Researcher: The target is a bacterial Nudix hydrolase domain-containing protein.

Target sequence: MGTVGGGAGPTALRRDLTDIRVDFIDAYLLRPGGSGLEVLVLRRAAGGRSPGSWETVHGHIEPGETPVQAALRELHEETGLDPLRFYNVSRVEAFYRHQTNEIVLIPVFAGVVDGRAVVRHSAEHDRAEWLEVREAGARFSWPRERRALDDVLSILGSGEAGLLEDVLRVS

Starting binder: HPDDAGLPPKERRYRRRIRILGLNDQLNDLKARFFDVKRRNAALGGNDPALKAEARDLARQIARLNAQLQAALNEQ

Computed backbone of the complex, before any changes:
């Protein structure tokens, strides 16, 4: 929490402004299934934050990494998977955290993996499931993930991004 | 970012993050309009020349702003 002072120039007032952080990424995994696309959902294990909650891959951007590098690293670490096609979805989550007076920005990515992909989750999670898109939306514990999934599916519902493929495809 | 040249590091970071917020908002609007145009074209059989042209124009705008967003996200 910064110092709050009486009227001052722009620089002094900026010390009191809400901080903005770009510390994390979210990354969604999709695979083709028999009834259409399936979405990976992960349940957090006991002993960590929000135990029992269902989420997508969420992880910290390390010093020296771009958000793309962090997302690919976290996908591999948390699922054992490297996507066949990987996209930025031109989406950044933004929310206010009152405890620290911060706006947190979270760039969002999506990857497509093989229909036979098997997850090897890390110790941060104790369950991994591939769900049809409607079921995944209902399963995610956080409203931001449900909204982000809608955006991801608008872009990648056919398994590729159509006119936006060259714009959004990272690798 | 060129407009930030000469600013103290803290001010540059703040301006960068404000740019990210603004670009994100603009991109959300453009994506919504893009998918609406695609939906309307599909309802007409997928070959409406005016809607196809509009979708291509929106895709170009998304490309331009997405490049700016990705650059801002990658700045130190």
């Amino acid at each position: 929490m910064g110092t709050v002072g009486g009227g001052a120039g722009p620089t002094a007032l900026r010390r009191d402004l809400t901080d903005i952080r770009v510390d994390f990424i979210d990354a969604y995994l999709l695979r083709p299934g028999g009834s259409g696309l399936e979405v990976l959902v992960l349940r957090r294990a006991a002993g960590g934050r929000s135990p029992g909650s269902w989420e997508t891959v969420h992880g910290h951007i390390e010093p020296g990494e771009t958000p793309v590098q962090a997302a690919l690293r976290e996908l591999h670490e948390e699922t054992g998977l490297d996507p066949l096609r990987f996209y930025n979805v031109s989406r950044v989550e933004a929310f206010y955290r009152h405890q620290t007076n911060e706006i947190v920005l979270i760039p969002v990515f999506a990857g497509v993996v093989d229909g036979r992909a098997v997850v090897r989750h890390s110790a941060e999670h104790d369950r991994a499931e591939w769900l049809e898109v409607r079921e995944a939306g209902a399963r995610f514990s956080w409203p931001r993930e449900r909204r982000a999934l809608d955006d991801v599916l608008s872009i990648l519902g056919s398994g590729e991004a159509g006119l936006l493929e060259d714009v959004l495809r990272v690798s | 970012h060129p407009d930030d040249a000469g600013l103290p590091p803290k001010e540059r970071r703040y301006r960068r993050r404000i740019r990210i917020l603004g670009l994100n908002d603009q991109l959300n609007d453009l994506k919504a309009r893009f998918f609406d145009v695609k939906r309307r074209n599909a309802a007409l059989g997928g070959n409406d020349p005016a809607l196809k042209a509009e979708a291509r124009d929106l895709a170009r705008q998304i490309a331009r702003l997405n490049a700016q967003l990705q650059a801002a996200l990658n700045e130190q």

Modeller: All structures and binding outcomes here are computed predictions, not measurements.

Researcher: The starting binder is our first template. Its I18 rests against target I20. What happens to binding with I18E?

Modeller: Predicted binding decreases, and the mutant has no reliable pose. Glutamate probably suits the nonpolar side chain of target I20 poorly.

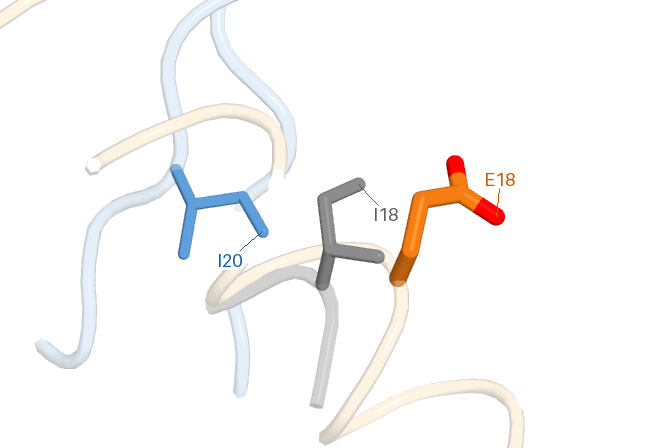
I18E beside target I20, with the old side chain gray, the new one orange and target residues blue. Each close-up shows one of several predicted models, with close polar atoms joined by dashes; the text follows the consensus of the predictions, so the two can differ.

Researcher: In the binder's first helix, R17 and N24 touch target I20 and V92 respectively, hydrogen-bonding to their backbones. Would R17L with N24Y help or hurt?

Modeller: Hurt badly, the prediction says, with no trustworthy placement. Lost backbone bonds or tyrosine's bulk could be responsible, but this mutant cannot separate the edits.

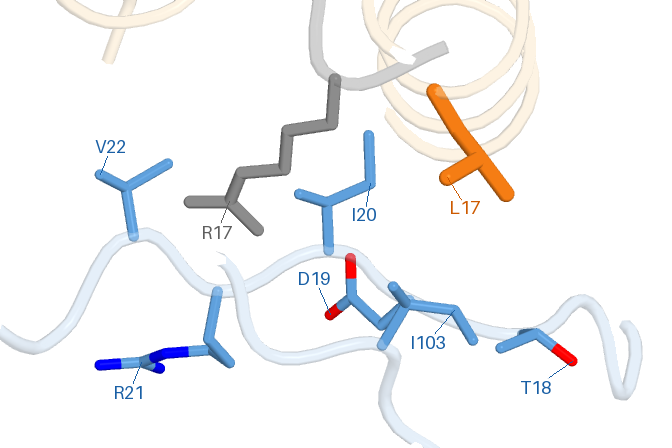
R17L near target D19, I20 and V22.

Researcher: Binder F34 touches target L163 and L164, while binder N66 hydrogen-bonds to target N88, S90 and the V167 backbone. Claim: F34W with N66I binds better. Agree or disagree?

Modeller: Disagree; it is predicted to bind far worse. Its pose is uncertain. Isoleucine cannot make asparagine's side-chain hydrogen bonds, and tryptophan may crowd the leucines.

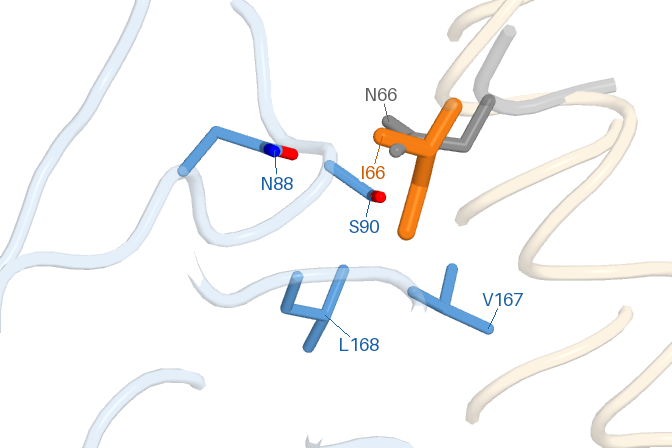
N66I overlaid on the template's pose, near target N88, S90 and V167.

Researcher: Binder N74, late in the second helix, meets target T66. Does N74F undermine the template?

Modeller: Yes, modelled binding falls sharply. No dependable pose emerges, though a large ring may fit poorly against that target loop.

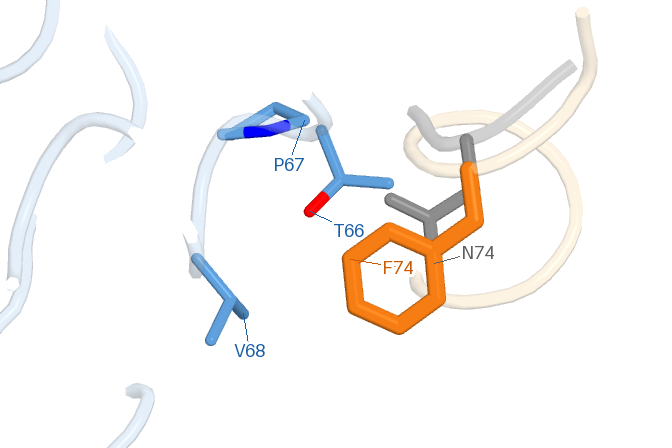
N74F beside target T66, P67 and V68.

Researcher: Binder I62 leans on target L164. Does I62M lose or gain affinity?

Modeller: It loses predicted affinity. Methionine still reaches target L164, but binder Q70 stops packing against target N88. The branched, less flexible isoleucine may seat the second helix better.

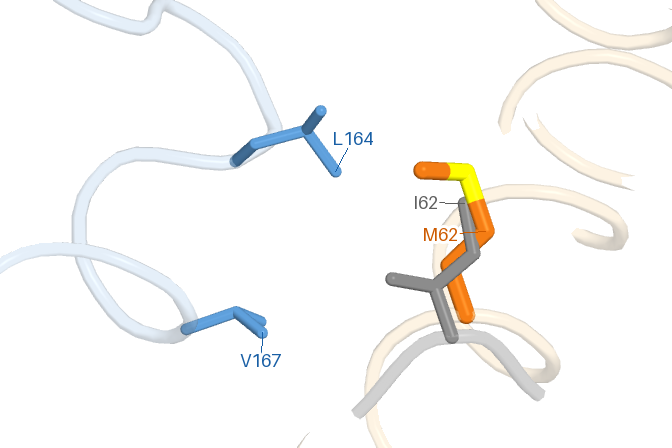
I62M beside target L164 and V167.

Researcher: Binder A59 grazes target L163, L164 and V167, and binder L73 contacts target P107. What happens with A59W plus L73W?

Modeller: Predicted binding drops steeply, leaving no credible pose. Either tryptophan could be too large for its site.

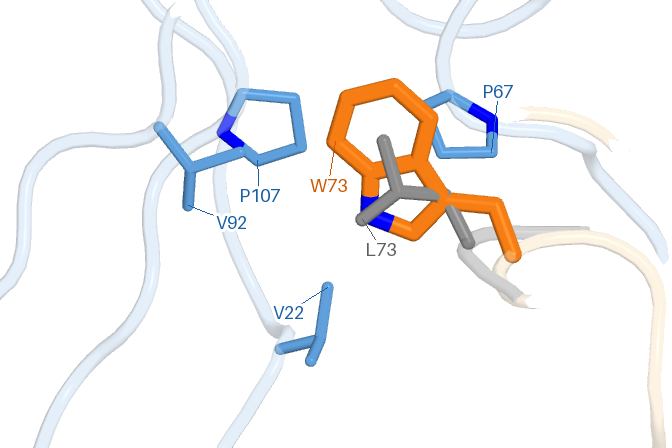
L73W overlaid on the template's pose, among target V22, P67, V92 and P107.

Researcher: Binder L21 touches target L105. Binder K31 hydrogen-bonds to the target's V89 and S90 backbone and forms a salt bridge with its D151. Would L21T with K31R help or hurt?

Modeller: Hurt greatly, by prediction, and the contacts are unresolved. Threonine offers less nonpolar surface, and arginine's broad tip may not fit where lysine's does; either could matter.

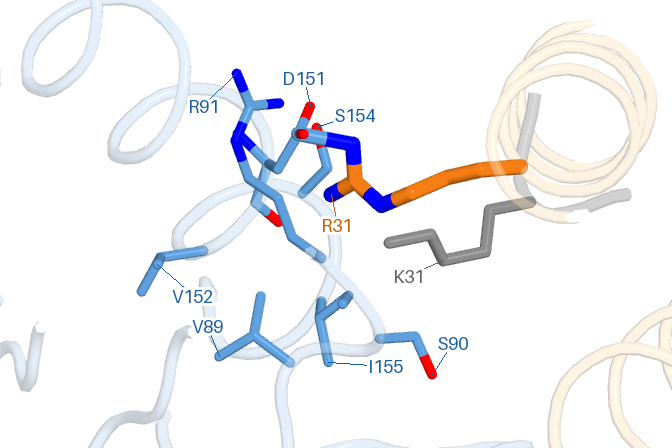
K31R near target V89, S90 and D151.

Researcher: Binder N28 only brushes target S90. Claim: N28Q beats the template. Agree or disagree?

Modeller: Agree, it is predicted to bind far better and becomes the template. Q28 hydrogen-bonds to the target's S90 backbone and lies against its R91. The extra methylene probably brings the amide within bonding distance.

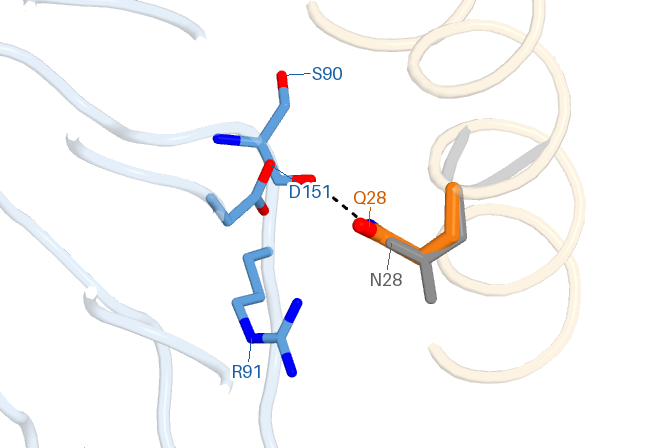
N28Q near target S90, R91 and D151.

Researcher: Binder I62 still contacts target L164. Does I62M undermine this template?

Modeller: Yes, and the predicted loss is large this time. M62 keeps that contact, while binder R17 gains packing with target R21 and binder F35 with target L164. Those contacts don't explain the loss.

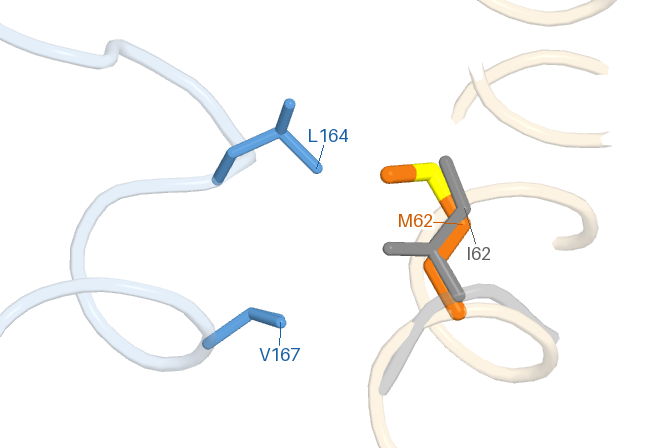
I62M next to target L164 and V167.

Researcher: Binder N24 sits against target V92 and bonds to its backbone. Does N24R lose or gain affinity?

Modeller: It loses a great deal of predicted affinity, with no settled pose. A short amide seems to suit this target strand, which would also fit the earlier result involving tyrosine.

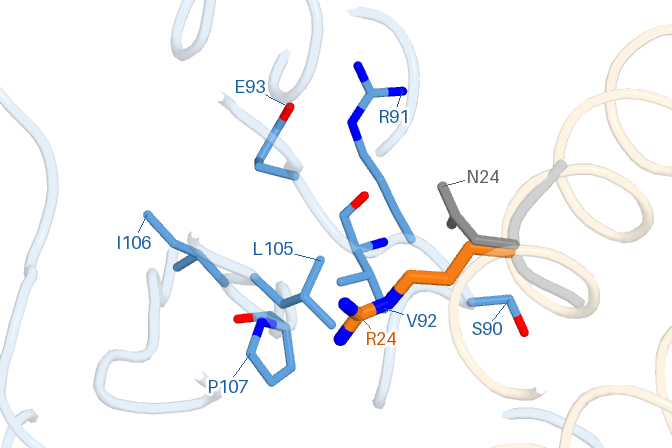
N24R overlaid on the template's pose, near target R91, V92 and L105.

Researcher: Binder K38 has no stable target contact, and binder A59 hardly reaches target L163, L164 and V167. What happens with K38Q plus A59V?

Modeller: Predicted binding increases, so both edits join the template. V59 packs against target L164, and Q38 skims target L163. Valine may fill a nonpolar gap, but neither edit can take the credit alone.

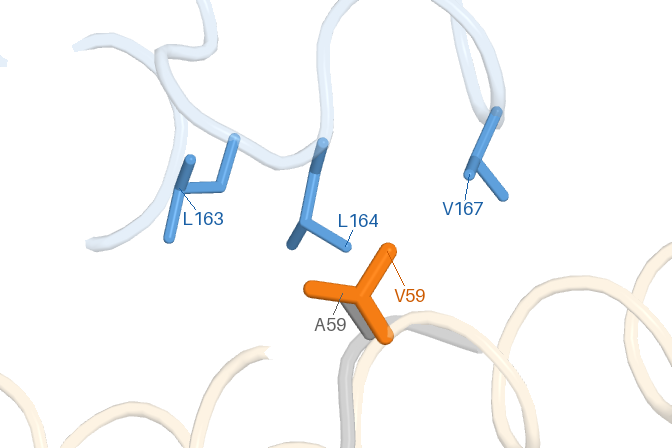
A59V facing target L163, L164 and V167.

Researcher: Binder N66 hydrogen-bonds to target N88, S90 and the V167 backbone. Would N66S help or hurt?

Modeller: Neither, really, in the prediction, so the template stays. Serine keeps only the bond to target S90; binder R17 and Q70 lose packing with target V22 and N88 respectively. A small polar group may suffice here.

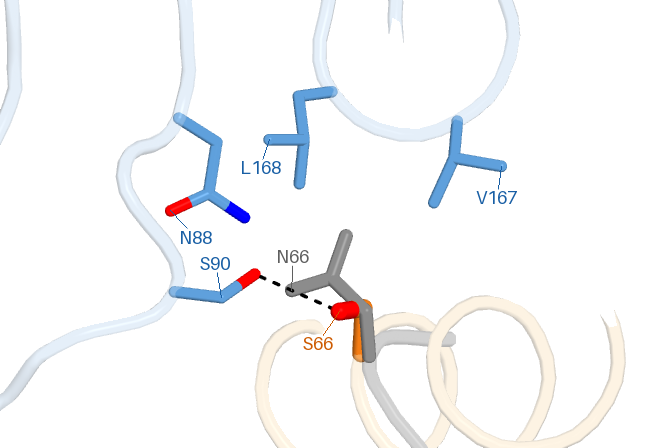
N66S near target N88, S90 and V167.

Researcher: Binder R17 touches target I20 and V22, bonding to the former's backbone. Claim: R17K is a better binder. Agree or disagree?

Modeller: Disagree; predicted binding is about equal, and the edit is not kept. Lysine retains the target I20 contacts, reaches target L105 and forms a salt bridge with target D19. Binder Y14 and I18 lose their packing against target I20, perhaps offsetting those gains.

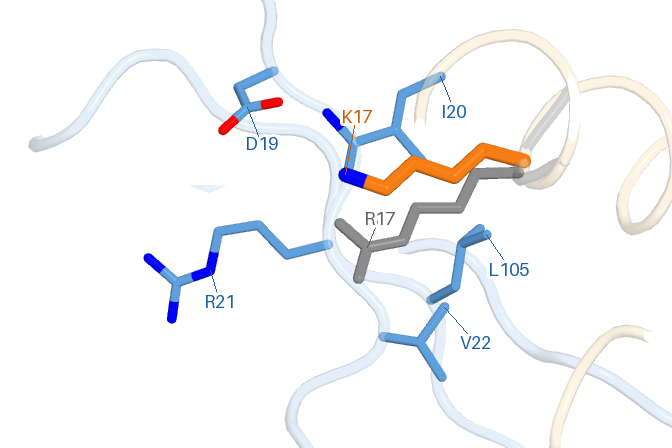
R17K near target D19, I20 and L105.

Researcher: Binder V59 rests on target L164. Does V59I undermine the template?

Modeller: No, predicted binding keeps pace, and valine stays. Isoleucine also reaches target L163, but the added carbon apparently brings little.

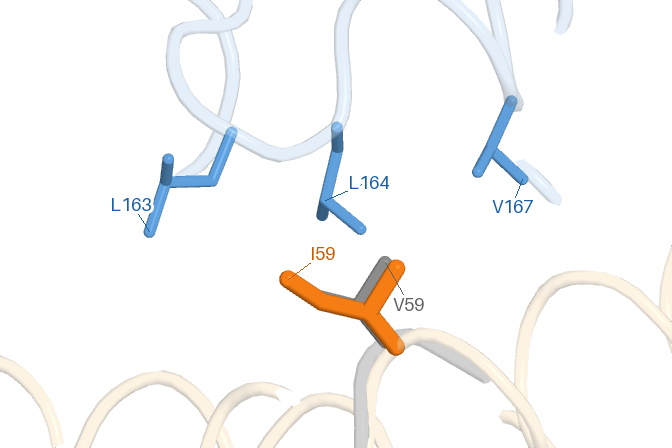
V59I facing target L163, L164 and V167.

Researcher: Back to binder R17, with its backbone bond to target I20 and packing against target I20 and V22. Does R17G lose or gain affinity?

Modeller: It gains predicted affinity and becomes the template. Glycine scarcely meets target I20 and L105, but binder K10 now bonds to the target's L17 backbone and packs against its L17 and D19. Removing the long side chain may let this end of the helix settle closer.

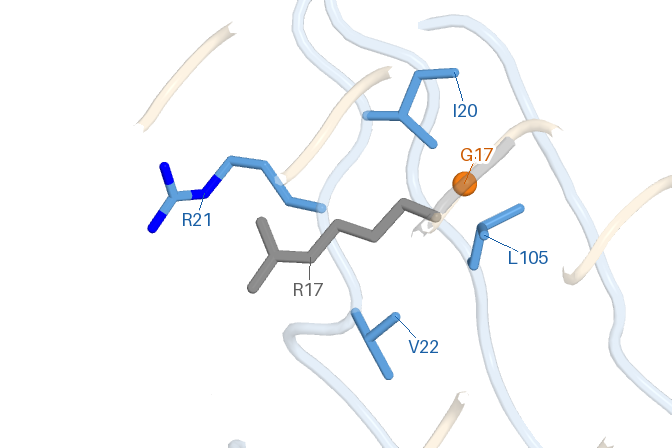
R17G near target I20, V22 and L105.

Researcher: Binder I20 contacts target V92 and L105, and binder F34 contacts target L163 and L164. What happens with I20A plus F34I?

Modeller: Predicted binding stays put, as does the template. Both smaller residues make only glancing contact. Binder F35 and L69 lose packing with target L164 and S90 respectively, while binder Q38 gains it with target L163. The contacts don't readily explain such tolerance.

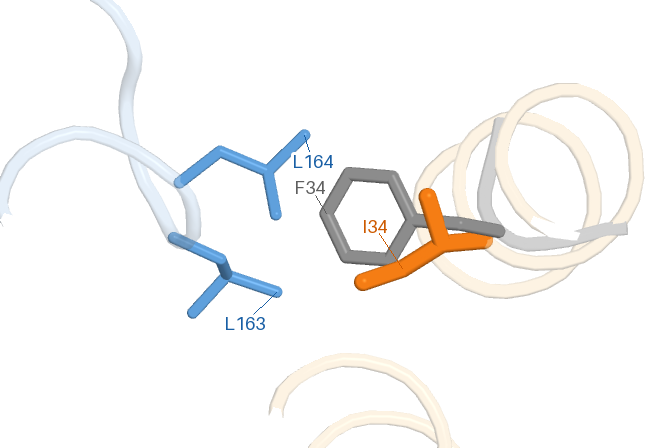
F34I beside target L163 and L164.

Researcher: Binder A55 just grazes target L163. Would A55T help or hurt?

Modeller: Neither, as modelled, so alanine stays. Threonine's contact is just as faint, and binder F35 slips off target L164. The position is probably too peripheral to matter much.

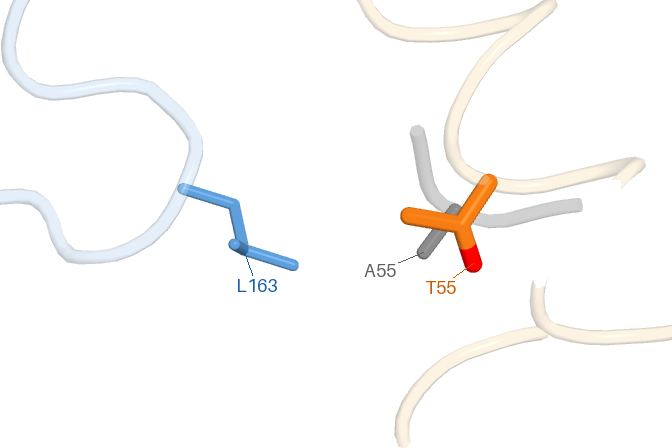
A55T beside target L163.

Researcher: Binder I20 lies against target V92 and L105, and binder Q28 bonds to the target's S90 backbone. Claim: I20Y with Q28S binds better. Agree or disagree?

Modeller: Disagree; it is predicted to bind far worse. Tyrosine keeps the same partners, but serine has no steady contact. The binder loses N24's backbone bond, K31's salt bridge and F35's contact with target L164, although its N66 and L73 gain packing with target V167 and P67 respectively. Serine may be too short, or tyrosine may displace the helix.

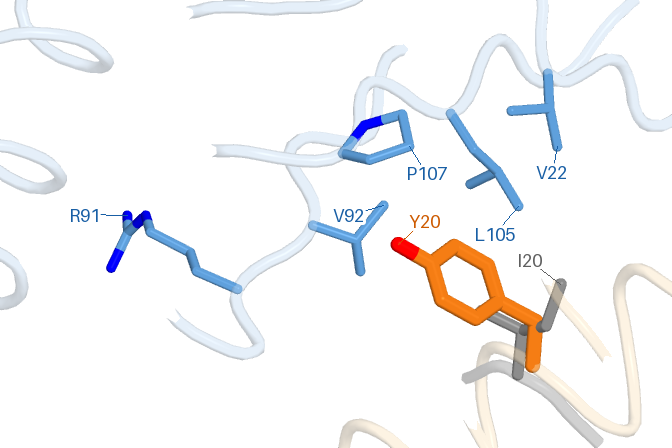
I20Y near target V22, V92 and L105.

Researcher: Which design ranks best overall?

Modeller: The template carrying R17G, N28Q, K38Q and A59V. It has a confidently modelled interface and is predicted to bind far better than the start.

Final sequence: HPDDAGLPPKERRYRRGIRILGLNDQLQDLKARFFDVQRRNAALGGNDPALKAEARDLVRQIARLNAQLQAALNEQ

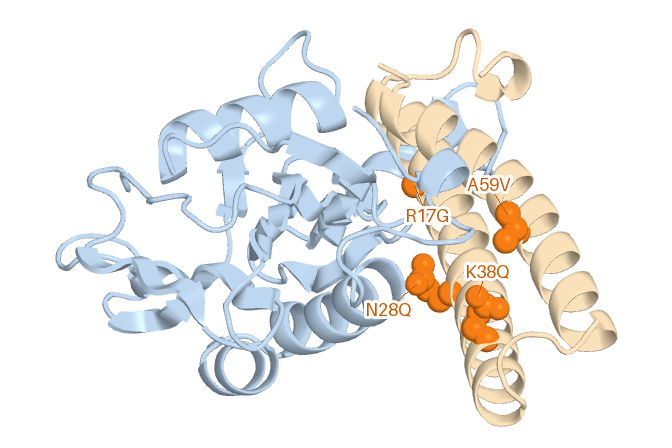
The final complex, with the target pale blue, the binder pale orange and side chains that differ from the start as orange spheres.

Researcher: What does this target want from a binder?

Modeller: The predictions favor polar side chains of the right length to reach the target backbone at V89, S90 and V92. Binder N24, Q28 and K31 do this, with K31 also pairing with target D151. Binder position 66 accepts asparagine or serine.

Around these, they favor nonpolar packing: binder I18 on target I20, binder L21 on target L105, binder L73 on target P107, and binder V59 and I62 on target L164. Isoleucine serves equally at 59, and the evidence for L21, K31 and L73 comes only from paired edits. At binder position 17, glycine is favored despite making little contact itself.

On the binder, they disfavor glutamate at 18, arginine at 24, methionine at 62 and phenylalanine at 74. Every mutant that introduces a large aromatic residue fares far worse, though most carry another edit too.